A design review of a 63-residue minibinder against an SseB N-terminal domain-containing protein

The target is an SseB protein N-terminal domain-containing protein from Bacillota, and the surface the binder covers has two characters. On one side, target helices offer an oily strip (V14, V15, L18, L22, L102) edged with acids (E11, E12, E19, E101). On the other, strands and loops offer L39, M42, P91 and F92, a basic residue, R97, and more acids, among them D33, D37, D41, D43, E45 and E60. Both the structures and the outcomes below are computed by a prediction model, and no experiment has checked them.

Target sequence: MLGIFIEKQDEESVVNFLETLLSHTVFIPVFKDGKPDILADMDGERFYPVFTQIEEAQDEYVDVQWEELPFPDVLDRLENIETVDAVVVNPFTENVRLPEELIRGLREQIKTM

The binder is a minibinder with two helices followed by three strands. Its first helix lies over the target's oily strip, with L5 touching V15, L18, E19 and L22. Its second helix places F19 among I6, V14, V96, L98 and L102, and E22 beside R97. Its strands bring Y35, F48 and K50 to the region around L39, P91 and F92.

Starting design: MKELLRRLLRENRRFLEAFQEENRKIAENGGVSIYIREPRDDGILIIFIKTPEGGERIEIRLR

Modelled complex:
């Protein structure tokens, strides 16, 4: 799969990006204590990082186990994690943020499919 | 799938607007993002700095 990126943020570009994510698996780092990684920005917004390939995480994670799961399953998982607001895809490369409102809307849409 | 997503975004313009606003913040900051991982049991704060040219990892021991 080619790297997931957005050159433009118009409706069609976002549709293509989301369709690609929703049809693929992603990788999640799992620490030894079983807790997920959560990245905060300078405004305090908390992101659940997901990676389209382990290589997208570069060398930023050591001593982790990589979990691979379909992106729709990530949406379901986030419903149960109170400490995250949003998702970031490939934070160290393409760095594409999916805000909470969009994540919630996608989750509801997937449930009705 | 794409047609369902198009409809979702058209019927819920706030989703696309939120996406655009969140990611526009990165472009307005010269492509720079700073991510902070709070200390785990080791007392180490990690700061990730993503720039268009690459990235930097800063490790700060709090004790």
């Amino acid at each position: 799969m080619l790297g997931i990126f957005i050159e433009k943020q118009d409706e069609e570009s976002v549709v293509n990006f989301l369709e690609t994510l929703l049809s693929h698996t992603v990788f999640i780092p799992v620490f030894k204590d079983g807790k997920p990684d959560i990245l905060a920005d300078m405004d305090g917004e908390r992101f659940y990082p997901v990676f389209t390939q382990i290589e997208e995480a570069q060398d930023e994670y050591v001593d982790v186990q990589w979990e691979e799961l379909p992106f729709p399953d990530v949406l379901d998982r986030l419903e149960n994690i109170e400490t995250v607001d949003a998702v970031v895809v490939n934070p160290f490369t393409e760095n594409v943020r999916l805000p909470e409102e969009l994540i919630r809307g996608l989750r509801e849409q997937i449930k009705t499919m | 799938m794409k047609e369902l997503l198009r409809r979702l975004l058209r019927e819920n313009r706030r989703f696309l607007e939120a996406f655009q606003e969140e990611n526009r913040k990165i472009a307005e900051n010269g492509g720079v993002s700073i991510y902070i991982r709070e200390p785990r049991d080791d007392g180490i704060l990690i700061i990730f700095i993503k720039t268009p040219e690459g990235g930097e990892r800063i490790e700060i021991r709090l004790r």

The first variant makes one replacement, A27->E, on the binder's second helix. A27 has no steady contact with the target, so this swaps a small nonpolar side chain for a longer, acidic one at the edge of the interface. As a result of A27->E, predicted affinity holds at about the same level, and the starting design remains the best design so far. The new E27 only grazes the target's Q9. A contact that slight probably adds little, which would fit the flat result.

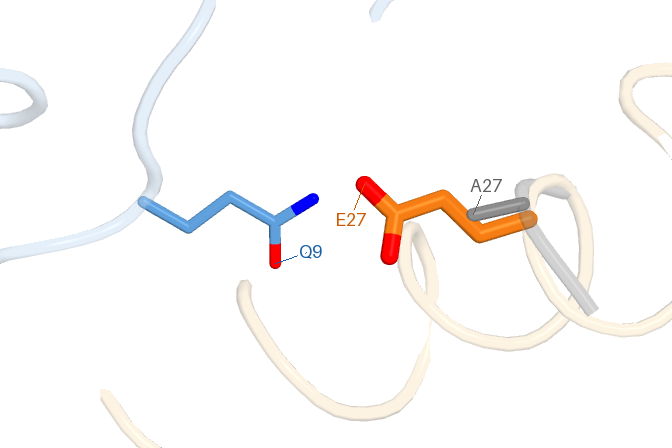
A27->E on the binder, with the old side chain in gray, the new one in orange and the target's Q9 in blue. In every panel, a dashed line is a polar contact in that particular model; the discussion ignores those that don't recur across predictions.

The next variant, again built on the starting design, is I34->V on the binder's first strand. I34 rests against the target's M42, and the replacement is one carbon shorter but just as nonpolar. I34->V: binding is predicted to hold roughly steady versus the best design so far, which stays unchanged. V34 still touches M42, so the likely reason is that either nonpolar side chain can serve here.

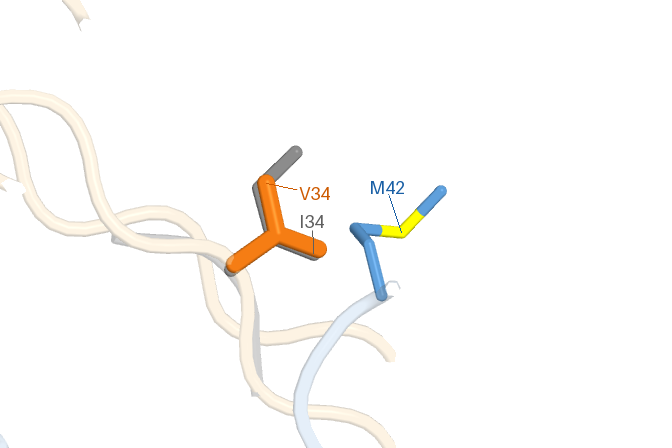
I34->V on the binder, beside the target's M42.

Three replacements then arrive together on the starting design: L4->F, N23->K and R40->K. In the binder's first helix, L4 touches the target's M113. In the second, N23 lies against R97 and hydrogen-bonds to that residue's backbone. In a loop, R40 contacts F31 and forms a salt bridge with D33. With L4->F, N23->K and R40->K, the binder is predicted to hold the target far less firmly, and none of the three is carried forward. The model does not settle on a reliable placement for this variant, so there are no new contacts to compare. The set cannot be untangled, though N23->K does bring a positive charge toward the target's positive R97, which may be part of the trouble.

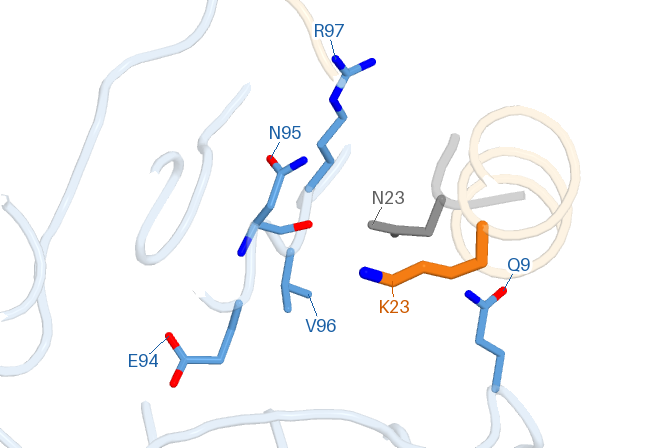
N23->K, with the variant laid onto the earlier design's pose, near the target's Q9, E94, N95, V96 and R97.

Still on the starting design, E22->W changes the second helix where it faces R97. E22 forms a salt bridge with that arginine, although it also sits near the target's acidic D41 and E45. The replacement trades a negative charge for a large aromatic ring. As a result of E22->W, predicted affinity decreases, and E22 stays. W22 touches N95 and R97, so contact with the arginine survives but the charge pairing does not. Losing that pairing is the likely cost, and escaping the two nearby acids does not appear to make up for it.

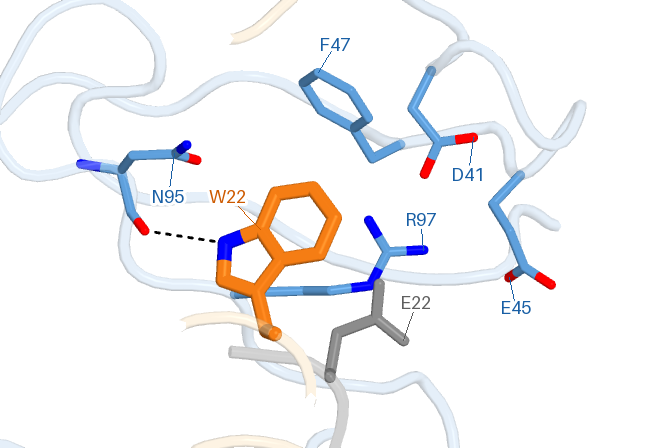
E22->W on the binder, near the target's D41, E45, F47, N95 and R97.

Another three-part variant of the starting design combines E3->S, L9->F and F48->W. E3 has no steady target contact, L9 sits against V14, and F48, on the second strand, covers L39, E60 and F92. E3->S, L9->F and F48->W: binding is predicted to stay about level with the best design so far, and none of the replacements is kept. F9 reaches more of the target's helical surface, touching E11, V14, V15, L18 and L102. W48 keeps F48's contacts and adds Y61 and a hydrogen bond to E60. Meanwhile, the binder's R10 loses its salt bridge with E11. Gains and losses may offset one another, but the combination cannot show what each replacement does alone.

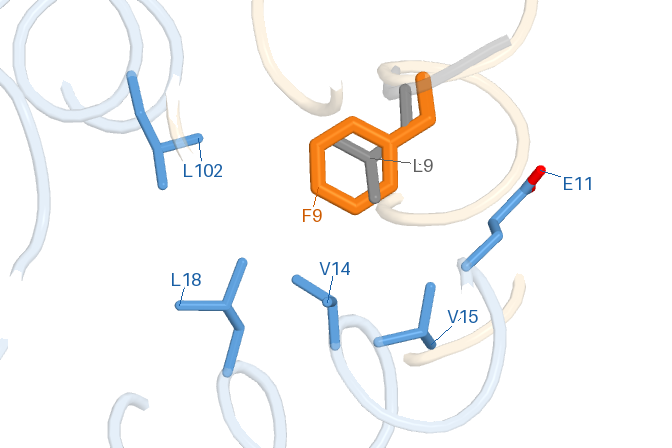
L9->F on the binder, near the target's E11, V14, V15, L18 and L102.

The following variant returns to the starting design and makes K50->V on the second strand. K50 lies against the target's F92 and T93, a positively charged side chain over a largely uncharged patch. With K50->V, the binder is predicted to hold the target far more firmly, so the replacement is carried forward and this variant becomes the best design so far. V50 touches P91 and F92. A nonpolar side chain probably suits these two nonpolar neighbors better than a charged one does.

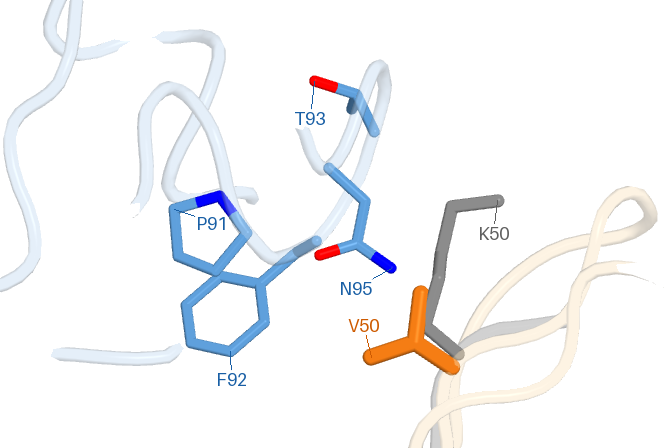
K50->V on the binder, near the target's P91, F92, T93 and N95.

With V50 in place, F48->W is now tried on its own. F48 still covers the target's L39, E60 and F92. As a result of F48->W, predicted affinity decreases, and F48 stays. W48 touches Q58, E60 and F92 and hydrogen-bonds to E60, but it no longer reaches L39. Elsewhere, the binder's R37 loses its salt bridge with D37, and V50 loses P91. The bulkier ring may fit less well beside V50. In the earlier test K50 was still present and two other replacements came along, so the two results do not contradict each other.

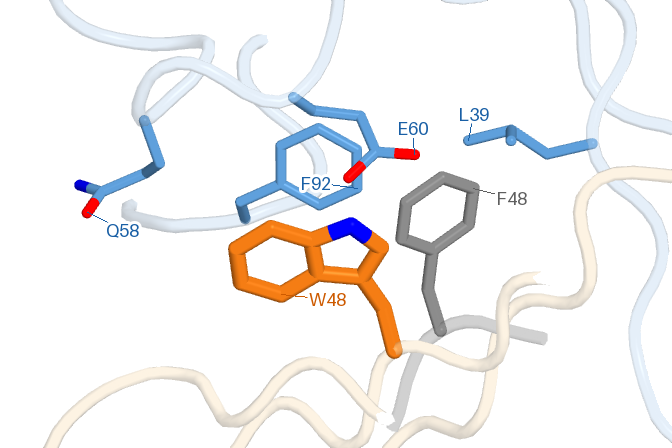
F48->W on the binder, near the target's L39, Q58, E60 and F92.

The next replacement on the V50 design is F15->V, in the second helix. F15 sits against the target's E101, L102 and G105. F15->V: binding is predicted to deteriorate versus the best design so far, and F15 is retained. V15 still meets E101 and L102 but loses G105. The smaller side chain probably fills this part of the interface less completely.

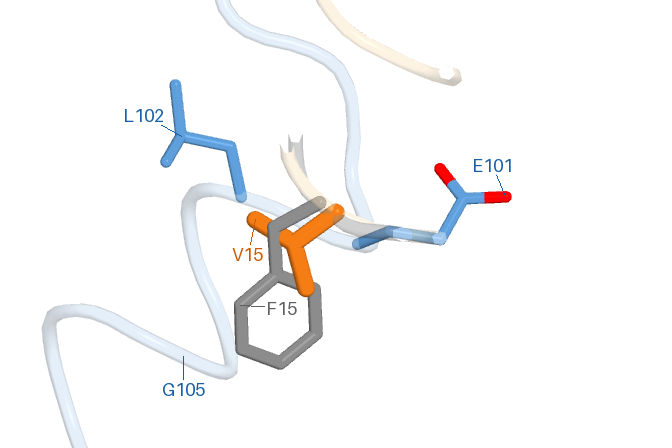
F15->V on the binder, near the target's E101, L102 and G105.

Three replacements are then made together on the V50 design: N23->Q, A27->E and G55->L. N23 contacts R97 and hydrogen-bonds to its backbone, while A27 and G55 have no steady target contact. With N23->Q, A27->E and G55->L, the binder is predicted to hold the target more firmly, and all three are carried forward in a new best design so far. Q23 keeps the hydrogen bond to the backbone of R97 and now touches Q9. E27 again only grazes Q9, while L55 gains contact with Q58, E60 and F92. The added nonpolar contact with F92 may help, but credit belongs to the set. A27->E made little difference when tried alone on the starting design, and the other two have not been isolated.

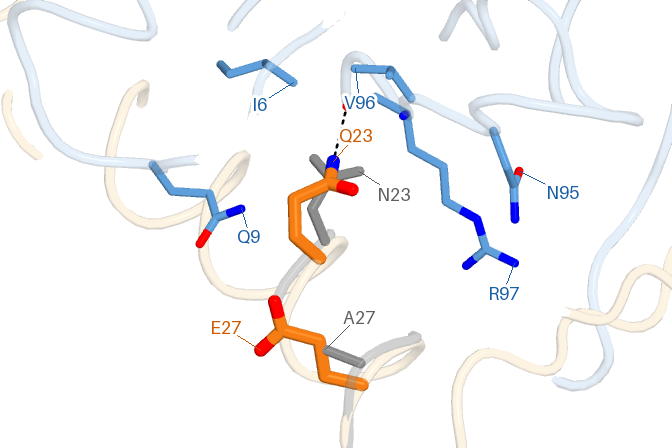
N23->Q and A27->E on the binder, near the target's I6, Q9, N95, V96 and R97.

I34->V now returns, this time on the improved design. As before, I34 rests against the target's M42. As a result of I34->V, predicted affinity again holds at about the same level, and I34 stays. V34 keeps the contact with M42. The repeat supports the earlier inference that this position tolerates a modest loss of nonpolar bulk.

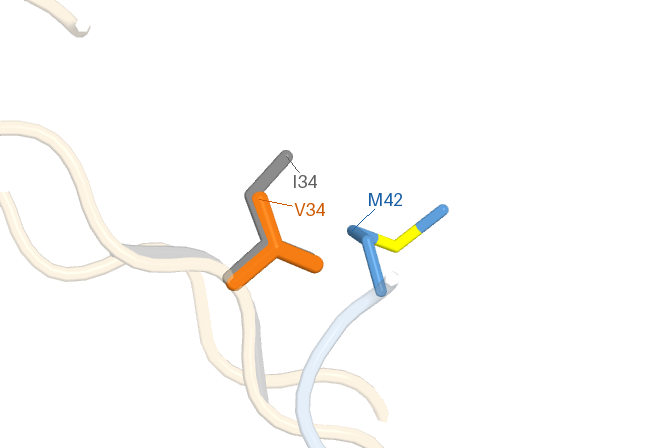
I34->V on the improved binder, beside the target's M42.

Next, Q23->R replaces the glutamine just carried forward. Q23 touches the target's Q9 and hydrogen-bonds to the backbone of R97. Q23->R: binding is predicted to deteriorate sharply versus the best design so far, and Q23 remains. R23 still touches Q9, but its hydrogen bond now goes to the backbone of N95. Placing a positive charge near the target's R97 is a likely penalty, in line with the poor result of the earlier set containing N23->K.

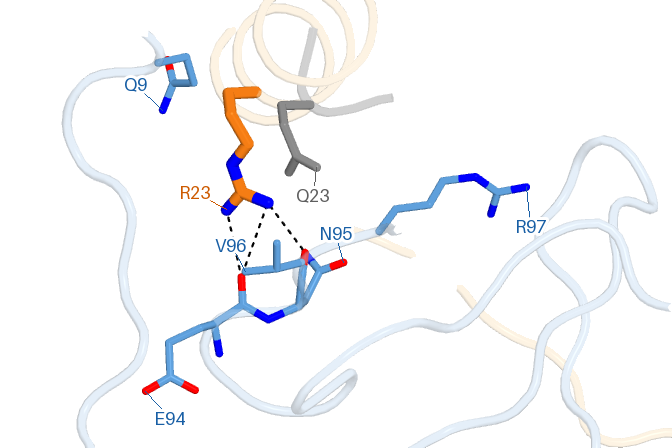
Q23->R on the binder, near the target's Q9, E94, N95, V96 and R97.

N12->M then changes the loop between the binder's two helices, where N12 has no steady contact with the target. With N12->M, the binder is predicted to hold the target far less firmly, and N12 stays. M12 makes no steady contact either. Two contacts disappear elsewhere, R6 with V15 and K25 with D41, but they do not clearly explain so large a drop.

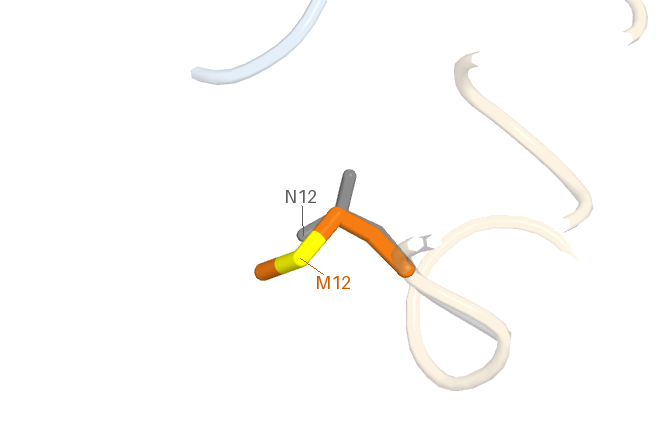
N12->M on the binder, where no target residue is close enough to be drawn.

The second helix is tested again with F15->N, which puts a small polar side chain where F15 meets E101, L102 and G105. As a result of F15->N, predicted affinity decreases sharply, and F15 stays. N15 makes only slight contact with E101 and L102. Together with the F15->V result, this suggests that the position relies on a large nonpolar side chain.

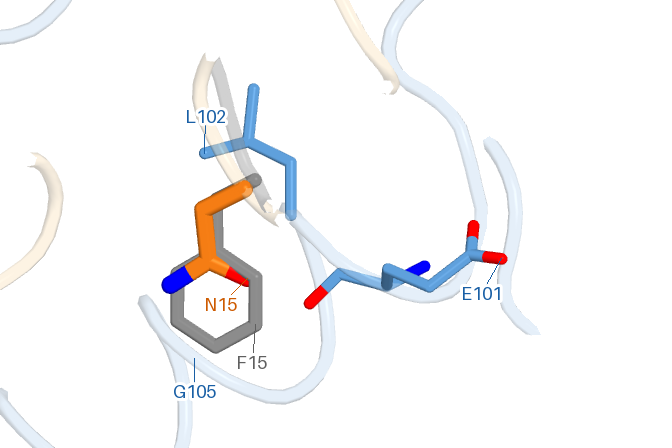
F15->N on the binder, near the target's E101, L102 and G105.

On the third strand, R57->G removes a side chain that lies against the target's E60 and forms a salt bridge with it. R57->G: binding is predicted to deteriorate versus the best design so far, so R57 is kept. G57 has no steady target contact, and losing the charge pairing with E60 is the likely reason.

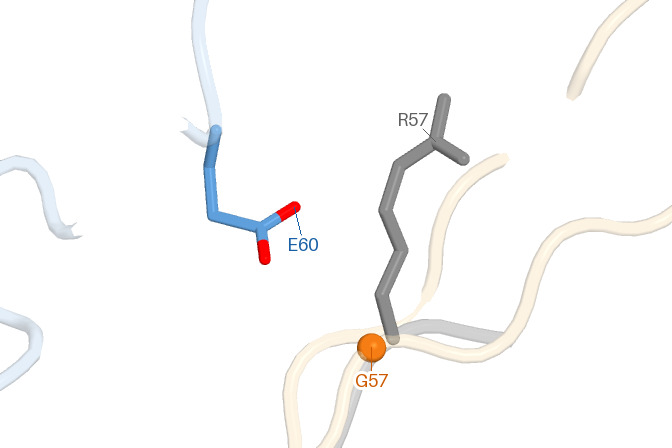
R57->G on the binder, beside the target's E60.

Y35->F is a subtler change on the first strand, removing only a hydroxyl group. Y35 touches the target's L39, F47, N95 and R97 and hydrogen-bonds to N95 and R97. With Y35->F, the binder is predicted to hold the target less firmly, and Y35 stays. F35 still touches L39, N95 and R97 and gains P91, but both hydrogen bonds are gone. Their loss probably outweighs the contact that remains.

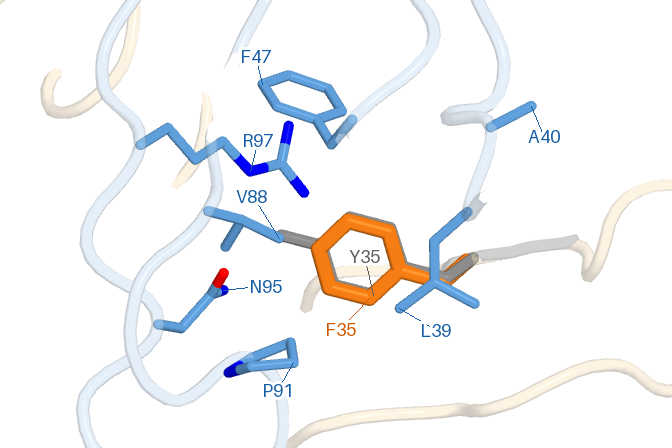
Y35->F on the binder, near the target's L39, A40, F47, V88, P91, N95 and R97.

The last variant combines L5->V, I34->V and E38->P. L5 covers the target's V15, L18, E19 and L22, and I34 meets M42. In a loop, E38 forms a salt bridge with R46 and a backbone hydrogen bond with I38. As a result of L5->V, I34->V and E38->P, predicted affinity decreases, and all three are left out. V5 loses E19 and L22, V34 keeps M42, and P38 only brushes I38, without the salt bridge or the hydrogen bond. I34->V is neutral alone, so L5->V, E38->P or both may be responsible, but this variant cannot separate them.

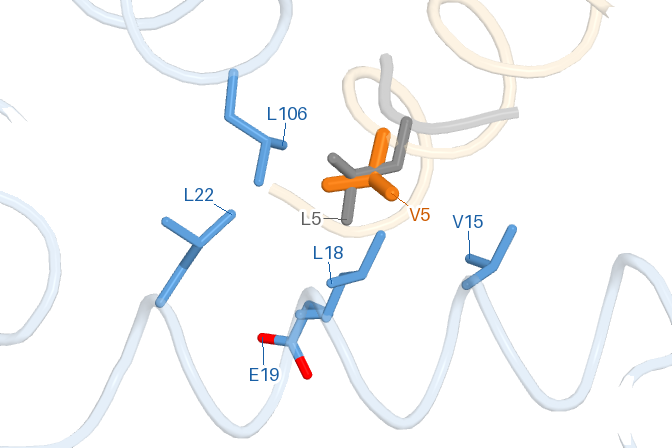
L5->V on the binder, near the target's V15, L18, E19, L22 and L106.

The overall best is therefore the design carrying K50->V, N23->Q, A27->E and G55->L. It is predicted to bind far better than the starting design, and the model is confident in its interface.

Final design: MKELLRRLLRENRRFLEAFQEEQRKIEENGGVSIYIREPRDDGILIIFIVTPEGLERIEIRLR

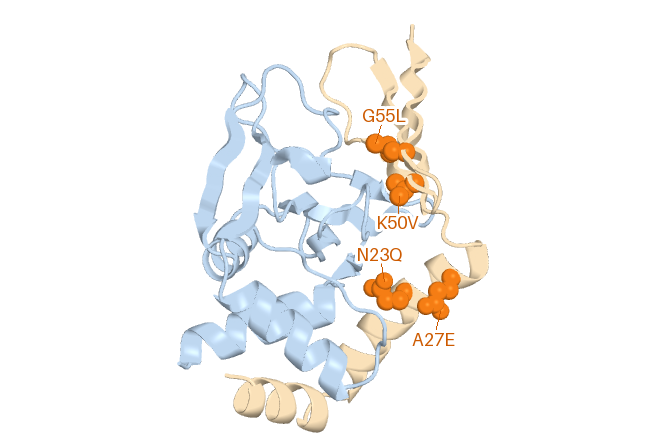
The whole final complex, with the target in pale blue, the binder in pale orange, and the side chains that differ from the starting design as orange spheres.

For this target, the predictions favor a binder that matches each patch in kind. Near P91 and F92, position 50 favors a nonpolar side chain over lysine, and leucine at 55 may add to that patch, though it was tested only in company. Position 48 favors phenylalanine over tryptophan once V50 is present. Against E101, L102 and G105, position 15 favors a large aromatic side chain, with valine weaker and asparagine weaker still. Position 34 needs only a nonpolar side chain against M42, with isoleucine and valine about equal.

The polar positions look more exacting. Position 35 favors tyrosine, which combines a ring with hydrogen bonds to N95 and R97. Position 22 favors an acid opposite R97, and position 57 favors arginine opposite E60. Position 23 favors a neutral side chain that can hydrogen-bond to the backbone of R97; arginine fares badly there, and lysine is suspect but was never tested alone. Shortening L5 or putting proline at 38 also carries risk, though their effects remain tangled together. Finally, N12 is best left alone: its replacement by methionine is predicted to be costly even though neither residue steadily touches the target, a reminder that contacts do not explain everything.